# Binding a helical face of a DUF2508 family protein

The site on this DUF2508 family protein from *Dielma fastidiosa* poses a problem of mixed chemistry. Its helices display aromatic and aliphatic side chains beside hydroxyl groups and charges. A binder has to cover the nonpolar surface closely, yet any polar group it takes out of water needs a new partner.

The target sequence is: MNDEKKIQALTEQMDLIRMAIEAAYETSDKQTTRVDYLYAELAQHADYQRLAKEHTALMVQQFKEKRNLNV

The starting design, a helical minibinder of 87 residues, is: MPSRPSAAERARRRRRRRRRLRRILRAARSLIDEAKRRVRENGDSDDSEIYDAALFLEEVARNAGKYSIPFILSAAKFLLDALDREA

The two are predicted to dock like this:
Amino acid sequence: MNDEKKIQALTEQMDLIRMAIEAAYETSDKQTTRVDYLYAELAQHADYQRLAKEHTALMVQQFKEKRNLNV
Amino acid sequence: MPSRPSAAERARRRRRRRRRLRRILRAARSLIDEAKRRVRENGDSDDSEIYDAALFLEEVARNAGKYSIPFILSAAKFLLDALDREA
Repeated sequence: MNDEKKIQALTEQMDLIRMAIEAAYETSDKQTTRVDYLYAELAQHADYQRLAKEHTALMVQQFKEKRNLNV
Repeated sequence: MPSRPSAAERARRRRRRRRRLRRILRAARSLIDEAKRRVRENGDSDDSEIYDAALFLEEVARNAGKYSIPFILSAAKFLLDALDREA
């Protein structure tokens, strides 16, 4: 039960970070595309990467549990 | 005041995304195959962290249209990190 709420909270936090980076792109000198800028910034963003790792770990565990129930 | 993108511009963006996605999915398949091979060769159980991460990435790749590219990359990175820890 708490894993679903935690996954949702992580998604919301990651979305806020992505949105902030996209907003920063609009005031940048636009040397790259929006998508390339976003991916480069996300790759370097320590908080985002920590959240993404935790989010993925929970998703992997849920997938494993789903697999085990289908034995 | 950004103007609405033209149909041609939308088509170019979709083609770029598709090319990017194809590259990512090729890399993901390579990681999945490496992970499954390592589990078999090392006698590790099917419950290993590497195997679980590989099966998840495989499911994500099968349904790539449902996921953002950053999410697919996160799943691939998770497997890569697991492979590097056990190298």

All structures and shifts in binding described here come from computation, not from measurement.

In the starting model, binder helix 1 sets R20 against target V35 and D36. Helix 2 lays D52, L55, F56 and E59 along the target stretch from M59 to R67. Helix 3 places I69 and P70 by target Y39, and F71, S74 and F78 along the target stretch from A52 to V60. Each trial alters the parent sequence, meaning the best design so far, and is judged against it.

## The aromatic contacts and their charged borders

Trial 1 combines F56V and F78L, and predicted binding is greatly reduced. In the parent, binder F56 on helix 2 rests against target M59, V60 and F63, while F78 on helix 3 covers target T56, A57 and V60. The variant cannot be placed reliably on the target. Both replacements are still hydrophobic, which suggests that size or shape matters here, although a paired change cannot show which position is responsible.

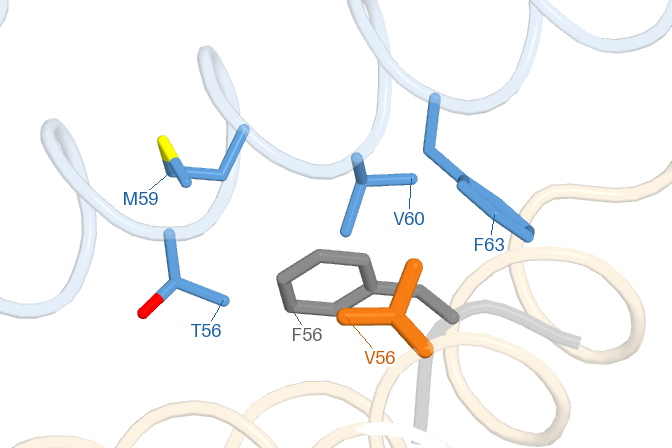
Binder F56V, overlaid on the parent's pose, with the old side chain in gray, the new one in orange and target T56, M59, V60 and F63 in blue. Here and below, any dashes link polar atoms that lie close in one sampled model; a bond that most other predictions lack is treated as absent in the text.

In trial 2, L55N is predicted to be severely damaging. The leucine, on binder helix 2, lies against target R67, whereas asparagine only grazes R67 and F63. The salt bridge from binder D52 to target R67 also disappears. Arginine has a hydrocarbon stem beneath its charged tip, and leucine probably suits that stem better than a small polar amide does.

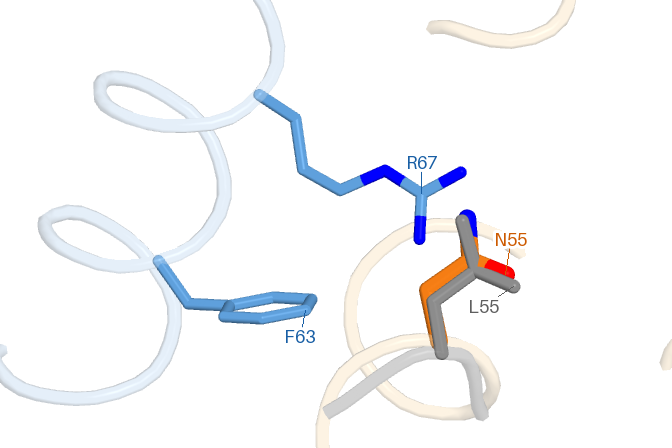
Binder L55N beside target F63 and R67.

Trial 3 makes the change R20F, and predicted affinity falls. From helix 1, the binder's arginine touches target V35 and forms a salt bridge with D36. Phenylalanine gives these up and settles against target Y39. The new aromatic contact apparently does not repay the loss of a side chain that can serve a nonpolar and an acidic neighbor at once.

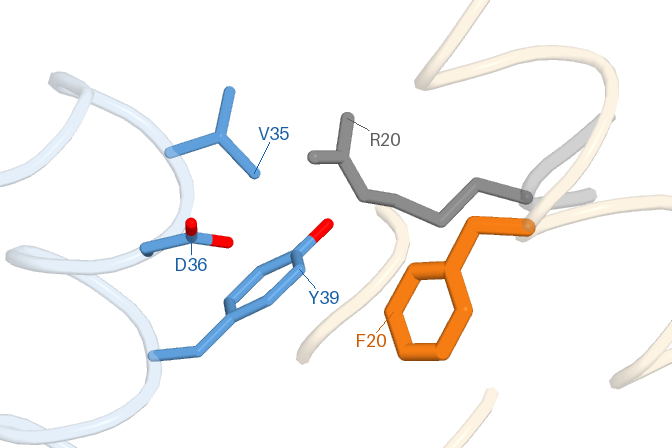
Binder R20F with target V35, D36 and Y39.

With D52Y in trial 4, predicted affinity falls steeply. The aspartate on binder helix 2 pairs with the positive charges of target K64 and R67. Tyrosine still lies against K64 and makes a hydrogen bond to target N68, but it cannot form salt bridges. Either the missing charge or the added bulk could be the cause, and this trial alone cannot separate them.

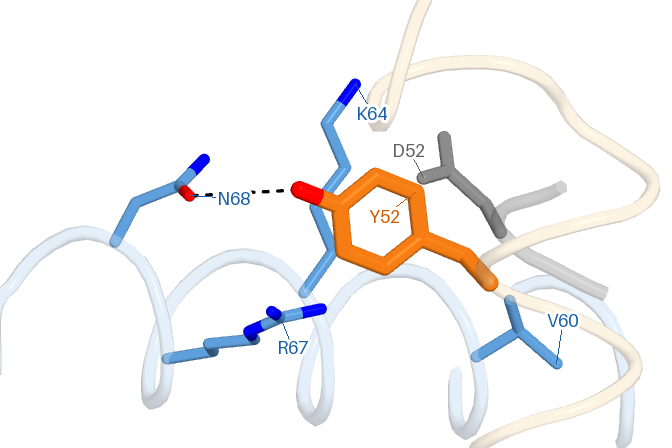
Binder D52Y among target V60, K64, R67 and N68.

Trial 5 tries D52T at the same position, and predicted binding is essentially unchanged. Threonine also keeps contact with target K64 and loses the salt bridges, while binder L55 gains contact with target F63. The charge therefore looks dispensable, and tyrosine's penalty more likely comes from its size. A salt bridge near solvent can be worth little because water already satisfies both partners. With no gain, the parent sequence keeps D52.

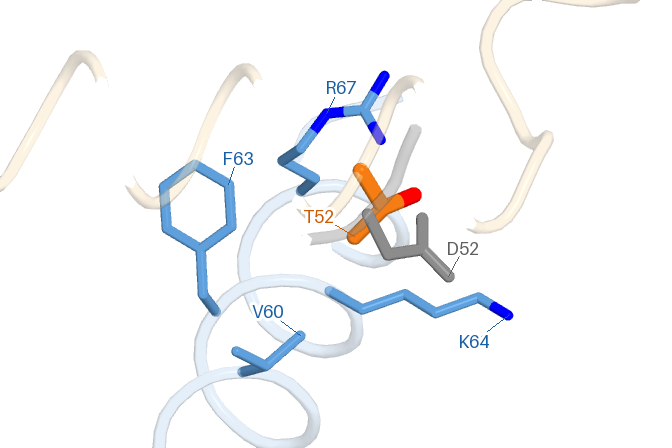
Binder D52T among target V60, F63, K64 and R67.

## Where helices 2 and 3 meet the target

Trial 6 makes F56V alone, and predicted binding is sharply reduced. Where the binder's phenylalanine spans target M59, V60 and F63, the valine variant yields no dependable model of the complex. A short, branched side chain probably cannot reach across that patch. This change is enough by itself to produce a loss like that in trial 1, so the effect of F78L remains unknown.

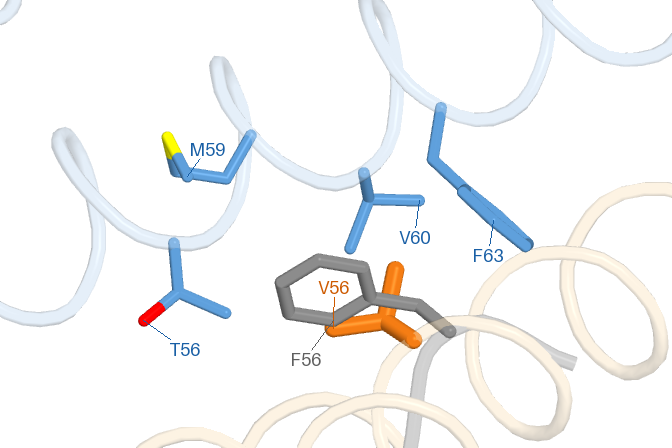
Binder F56V superimposed on the parent's pose, with target T56, M59, V60 and F63.

Trial 7 pairs P70W with F78Q, a combination predicted to be very damaging. On binder helix 3, tryptophan retains proline's contacts with target Y39 and L42 and extends to R18 and L38. Glutamine stays against target T56 and A57 and hydrogen-bonds to the A57 backbone, but leaves V60. Binder D52 also loses its salt bridge to target R67. Crowding at position 70 or lost nonpolar cover at position 78 could explain the result. Either way, new contacts do not guarantee better predicted binding.

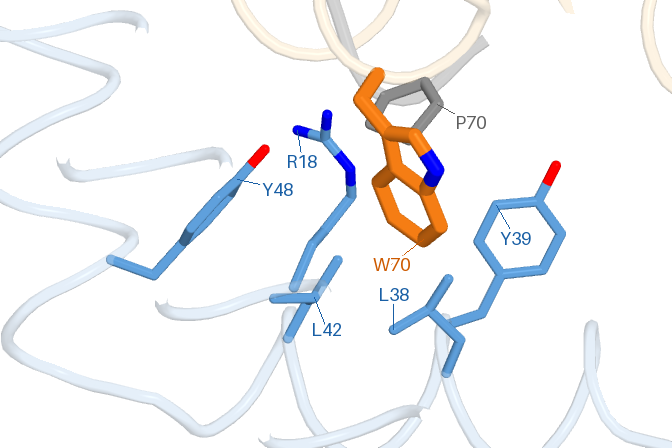
Binder P70W with target R18, L38, Y39, L42 and Y48.

In trial 8, F56V comes with F71K, and predicted affinity falls a long way. Binder F71, on helix 3, normally lies against target H55 and M59, sharing the methionine with binder F56. The variant has no trustworthy placement. Putting a charge against this patch is plausibly costly, but F56V is already so harmful that the lysine's own effect cannot be read.

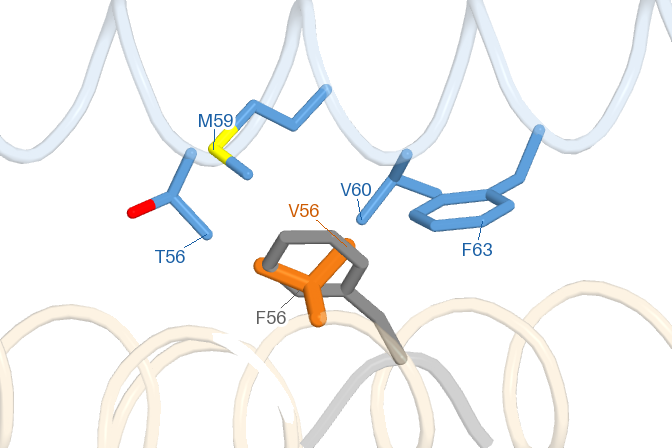
Binder F56V near target T56, M59, V60 and F63.

Trial 9 introduces F56M and F71Y, and predicted binding is heavily reduced. The parent's rings flank target M59, and with both replaced the binder's position becomes uncertain. These changes look conservative, since methionine stays nonpolar and tyrosine stays aromatic. However, one trades a rigid ring for a flexible chain and the other adds a hydroxyl, and either could upset a close fit.

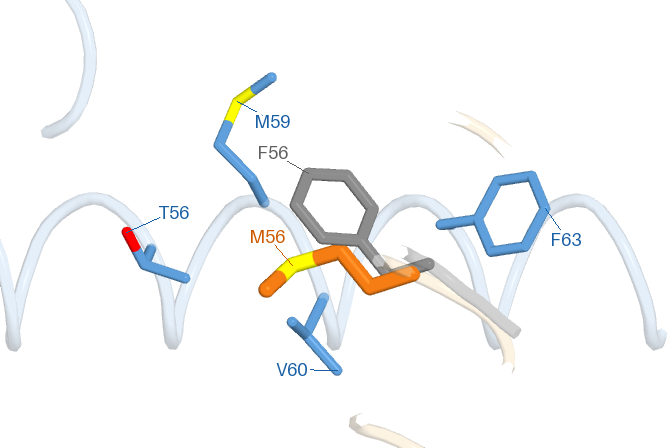
Binder F56M overlaid on the parent's pose, with target T56, M59, V60 and F63.

The changes in trial 10, D44E and F78Y, are predicted to be tolerated, with no clear gain. Binder position 44 lies in a loop and makes no lasting target contact as either acid. Tyrosine at position 78 covers target T56, A57 and V60 just as phenylalanine does, which suggests that the ring does the work and that there is room for a hydroxyl. Neither change is carried forward.

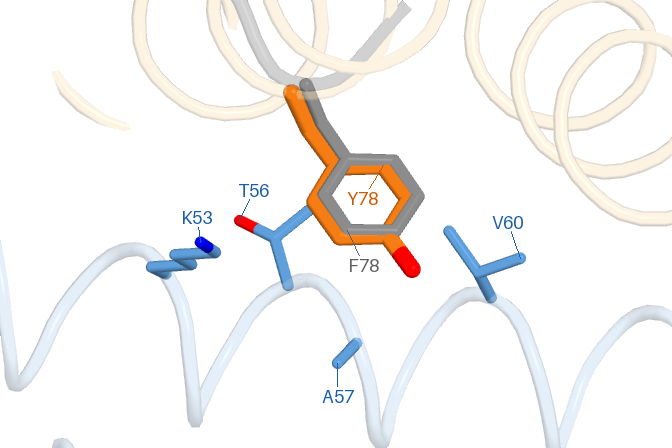
Binder F78Y with target K53, T56, A57 and V60.

## Helix 3 and the margins of the site

Trial 11 makes I69K, and predicted binding is reduced. Both isoleucine and lysine, early in binder helix 3, lie against target Y39, so the contacts alone do not explain the loss. One possibility is that lysine pays a price for bringing its charge into partly sheltered surroundings.

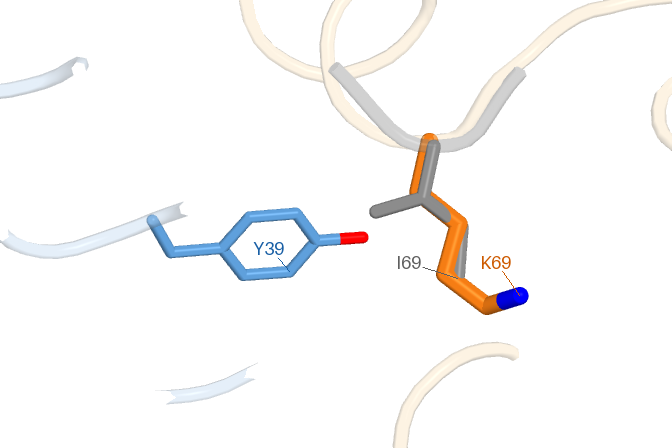
Binder I69K beside target Y39.

Trial 12 joins F56V to F78Y, and predicted affinity falls sharply. The parent's rings both touch target V60, but no reliable arrangement emerges for the variant. Since F78Y is tolerated in trial 10 and F56V is damaging alone, the valine is the likely cause. Keeping a ring at binder position 78 does not appear to compensate for losing the one at 56.

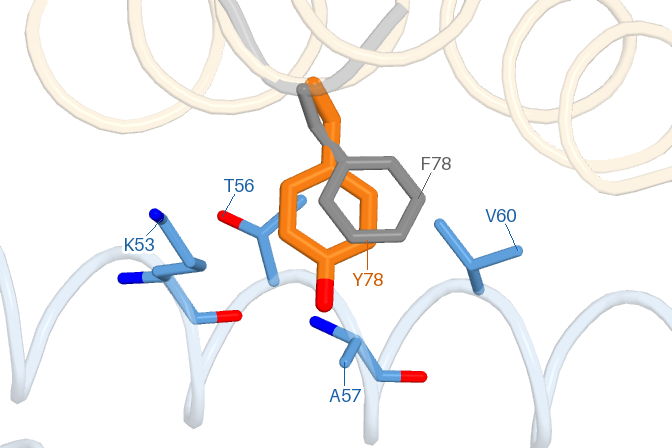
Binder F78Y superimposed on the parent's pose, with target K53, T56, A57 and V60.

In trial 13 the change is L73W, and predicted binding is improved. The leucine on binder helix 3 has no persistent contact with the target, while tryptophan just reaches target A43 and Q49. The larger ring may extend the covered surface, though such light contacts explain the gain only in part. L73W enters the parent sequence.

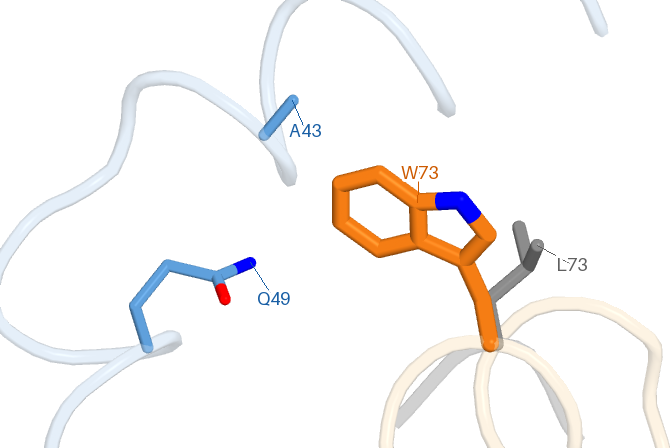
Binder L73W with target A43 and Q49.

Trial 14 adds R16A to this new parent and is predicted to be strongly damaging. The arginine on binder helix 1 only brushes target T33, and alanine actually sits more firmly against it. Elsewhere, binder I69 and P70 lose contact with target Y39, while W73 settles against target Y39 and Q49. The local contact does not account for the loss. The shifts on helix 3 suggest that R16 influences how the whole binder sits.

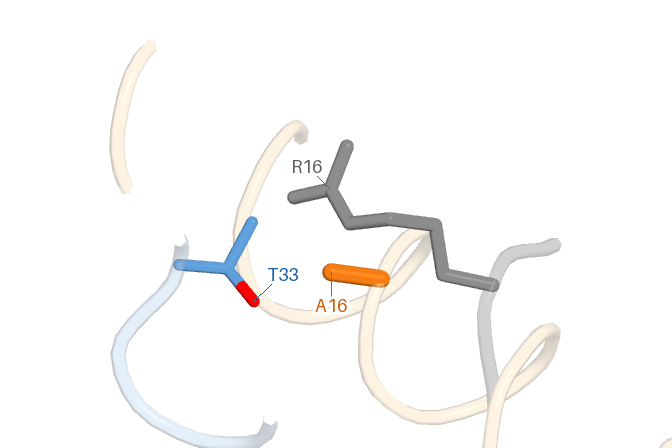
Binder R16A beside target T33.

Trial 15 combines D47A and I69T, and predicted binding is greatly reduced. In the parent, binder D47 lies in a loop at the fringe of target K64, and I69 rests on target Y39. The variant's placement is too uncertain to give new contacts. Removing an acid near a lysine and putting a smaller, more polar residue beside an aromatic ring are both possible costs, and neither is isolated here.

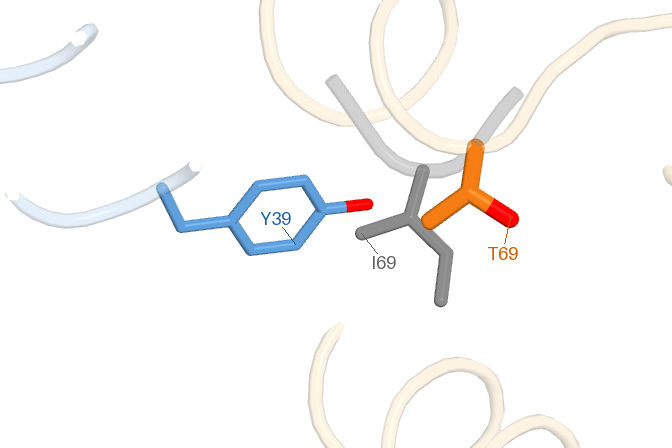
Binder I69T overlaid on the parent's pose, with target Y39.

## The target surface from Y39 to M59

Trial 16 makes F71Y alone, and predicted affinity falls steeply. The binder's phenylalanine fits against target H55 and M59, yet one added hydroxyl leaves no convincing model of the complex. The ring probably occupies a snug space where the hydroxyl lacks room or a hydrogen-bond partner. Compare position 78, where the same substitution is tolerated: whether a change is conservative depends on its surroundings. F71Y could also account for trial 9, leaving the effect of F56M unresolved.

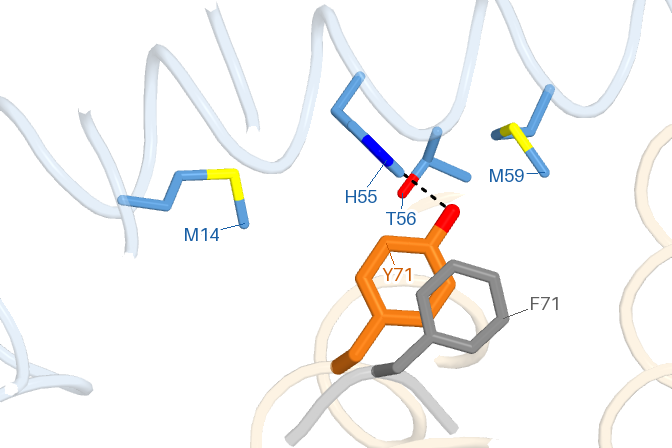
Binder F71Y among target M14, H55, T56 and M59.

Trial 17 brings P70L together with S74N, and predicted affinity rises. On binder helix 3, leucine keeps the contacts with target Y39 and L42 and adds a hydrogen bond from its backbone to Y39. Unlike proline, leucine has a backbone NH, which may be what permits this. At position 74, serine's hydrogen bonds to target T56 and the A52 backbone give way to an asparagine that bonds to target Y48 and rests against A52.

The neighbors adjust as well. Binder W73 now lies against target Y39 and L42, and binder R16 against target T33, while binder I69 leaves Y39. The gain may come from either change or from their joint effect on the fit, and both are carried forward.

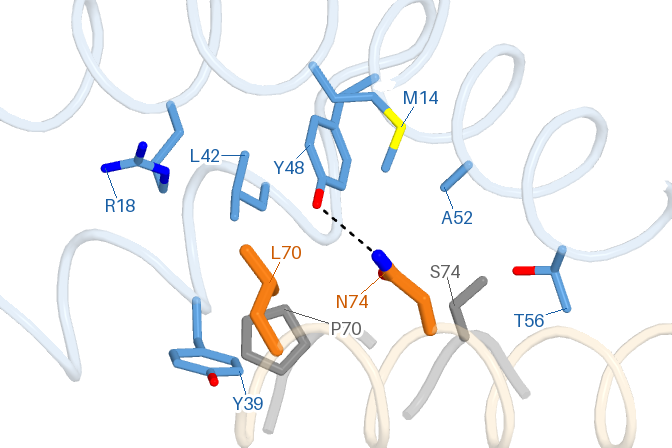
Binder P70L and S74N with target M14, R18, Y39, L42, Y48, A52 and T56.

## The whole interface

The best design overall carries P70L, L73W and S74N. Its predicted binding is greatly improved over the starting design, and its interface is modelled with confidence.

Its sequence is: MPSRPSAAERARRRRRRRRRLRRILRAARSLIDEAKRRVRENGDSDDSEIYDAALFLEEVARNAGKYSILFIWNAAKFLLDALDREA

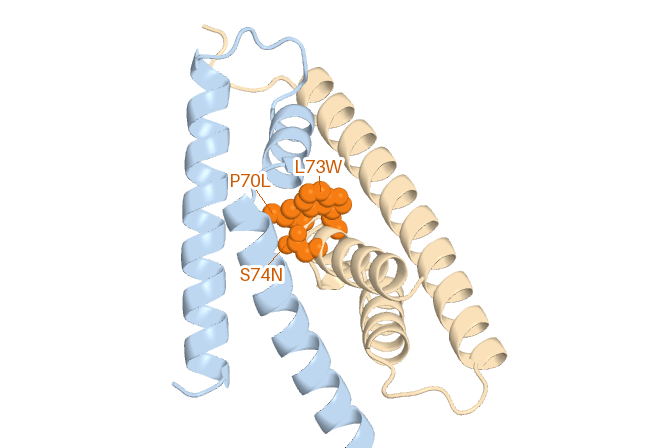
The final complex, with the target in pale blue, the binder in pale orange and the side chains that differ from the start as orange spheres.

The predictions favor a binder with an aromatic center. Phenylalanine at binder position 56 covers target M59, V60 and F63, and phenylalanine at 71 meets target H55 and M59. Position 78 accepts either phenylalanine or tyrosine over target T56, A57 and V60. Further along the site, the models favor tryptophan at 73, against target Y39, L42 and A43, together with the pairing of leucine at 70 and asparagine at 74, which combines nonpolar contact with hydrogen bonds to target Y39 and Y48.

Around this center, the predictions favor keeping the binder's arginines at 16 and 20, the latter paired with target D36, and its leucine at 55 against target R67. Position 52 seems to need a compact side chain more than a charge, since aspartate and threonine fare about equally. Binder R85 ends up near the like charge of target K53, a possible repulsion that no trial examines.

The changes to avoid, according to the models, are shrinking binder F56 to valine, adding a hydroxyl to F71, putting a bulky ring at 52, replacing L55 with a polar amide or I69 with lysine, and exchanging R16 for alanine or R20 for phenylalanine. This target is predicted to prefer closely fitted rings on its nonpolar patch, bordered by side chains that match their neighbors in size as well as polarity.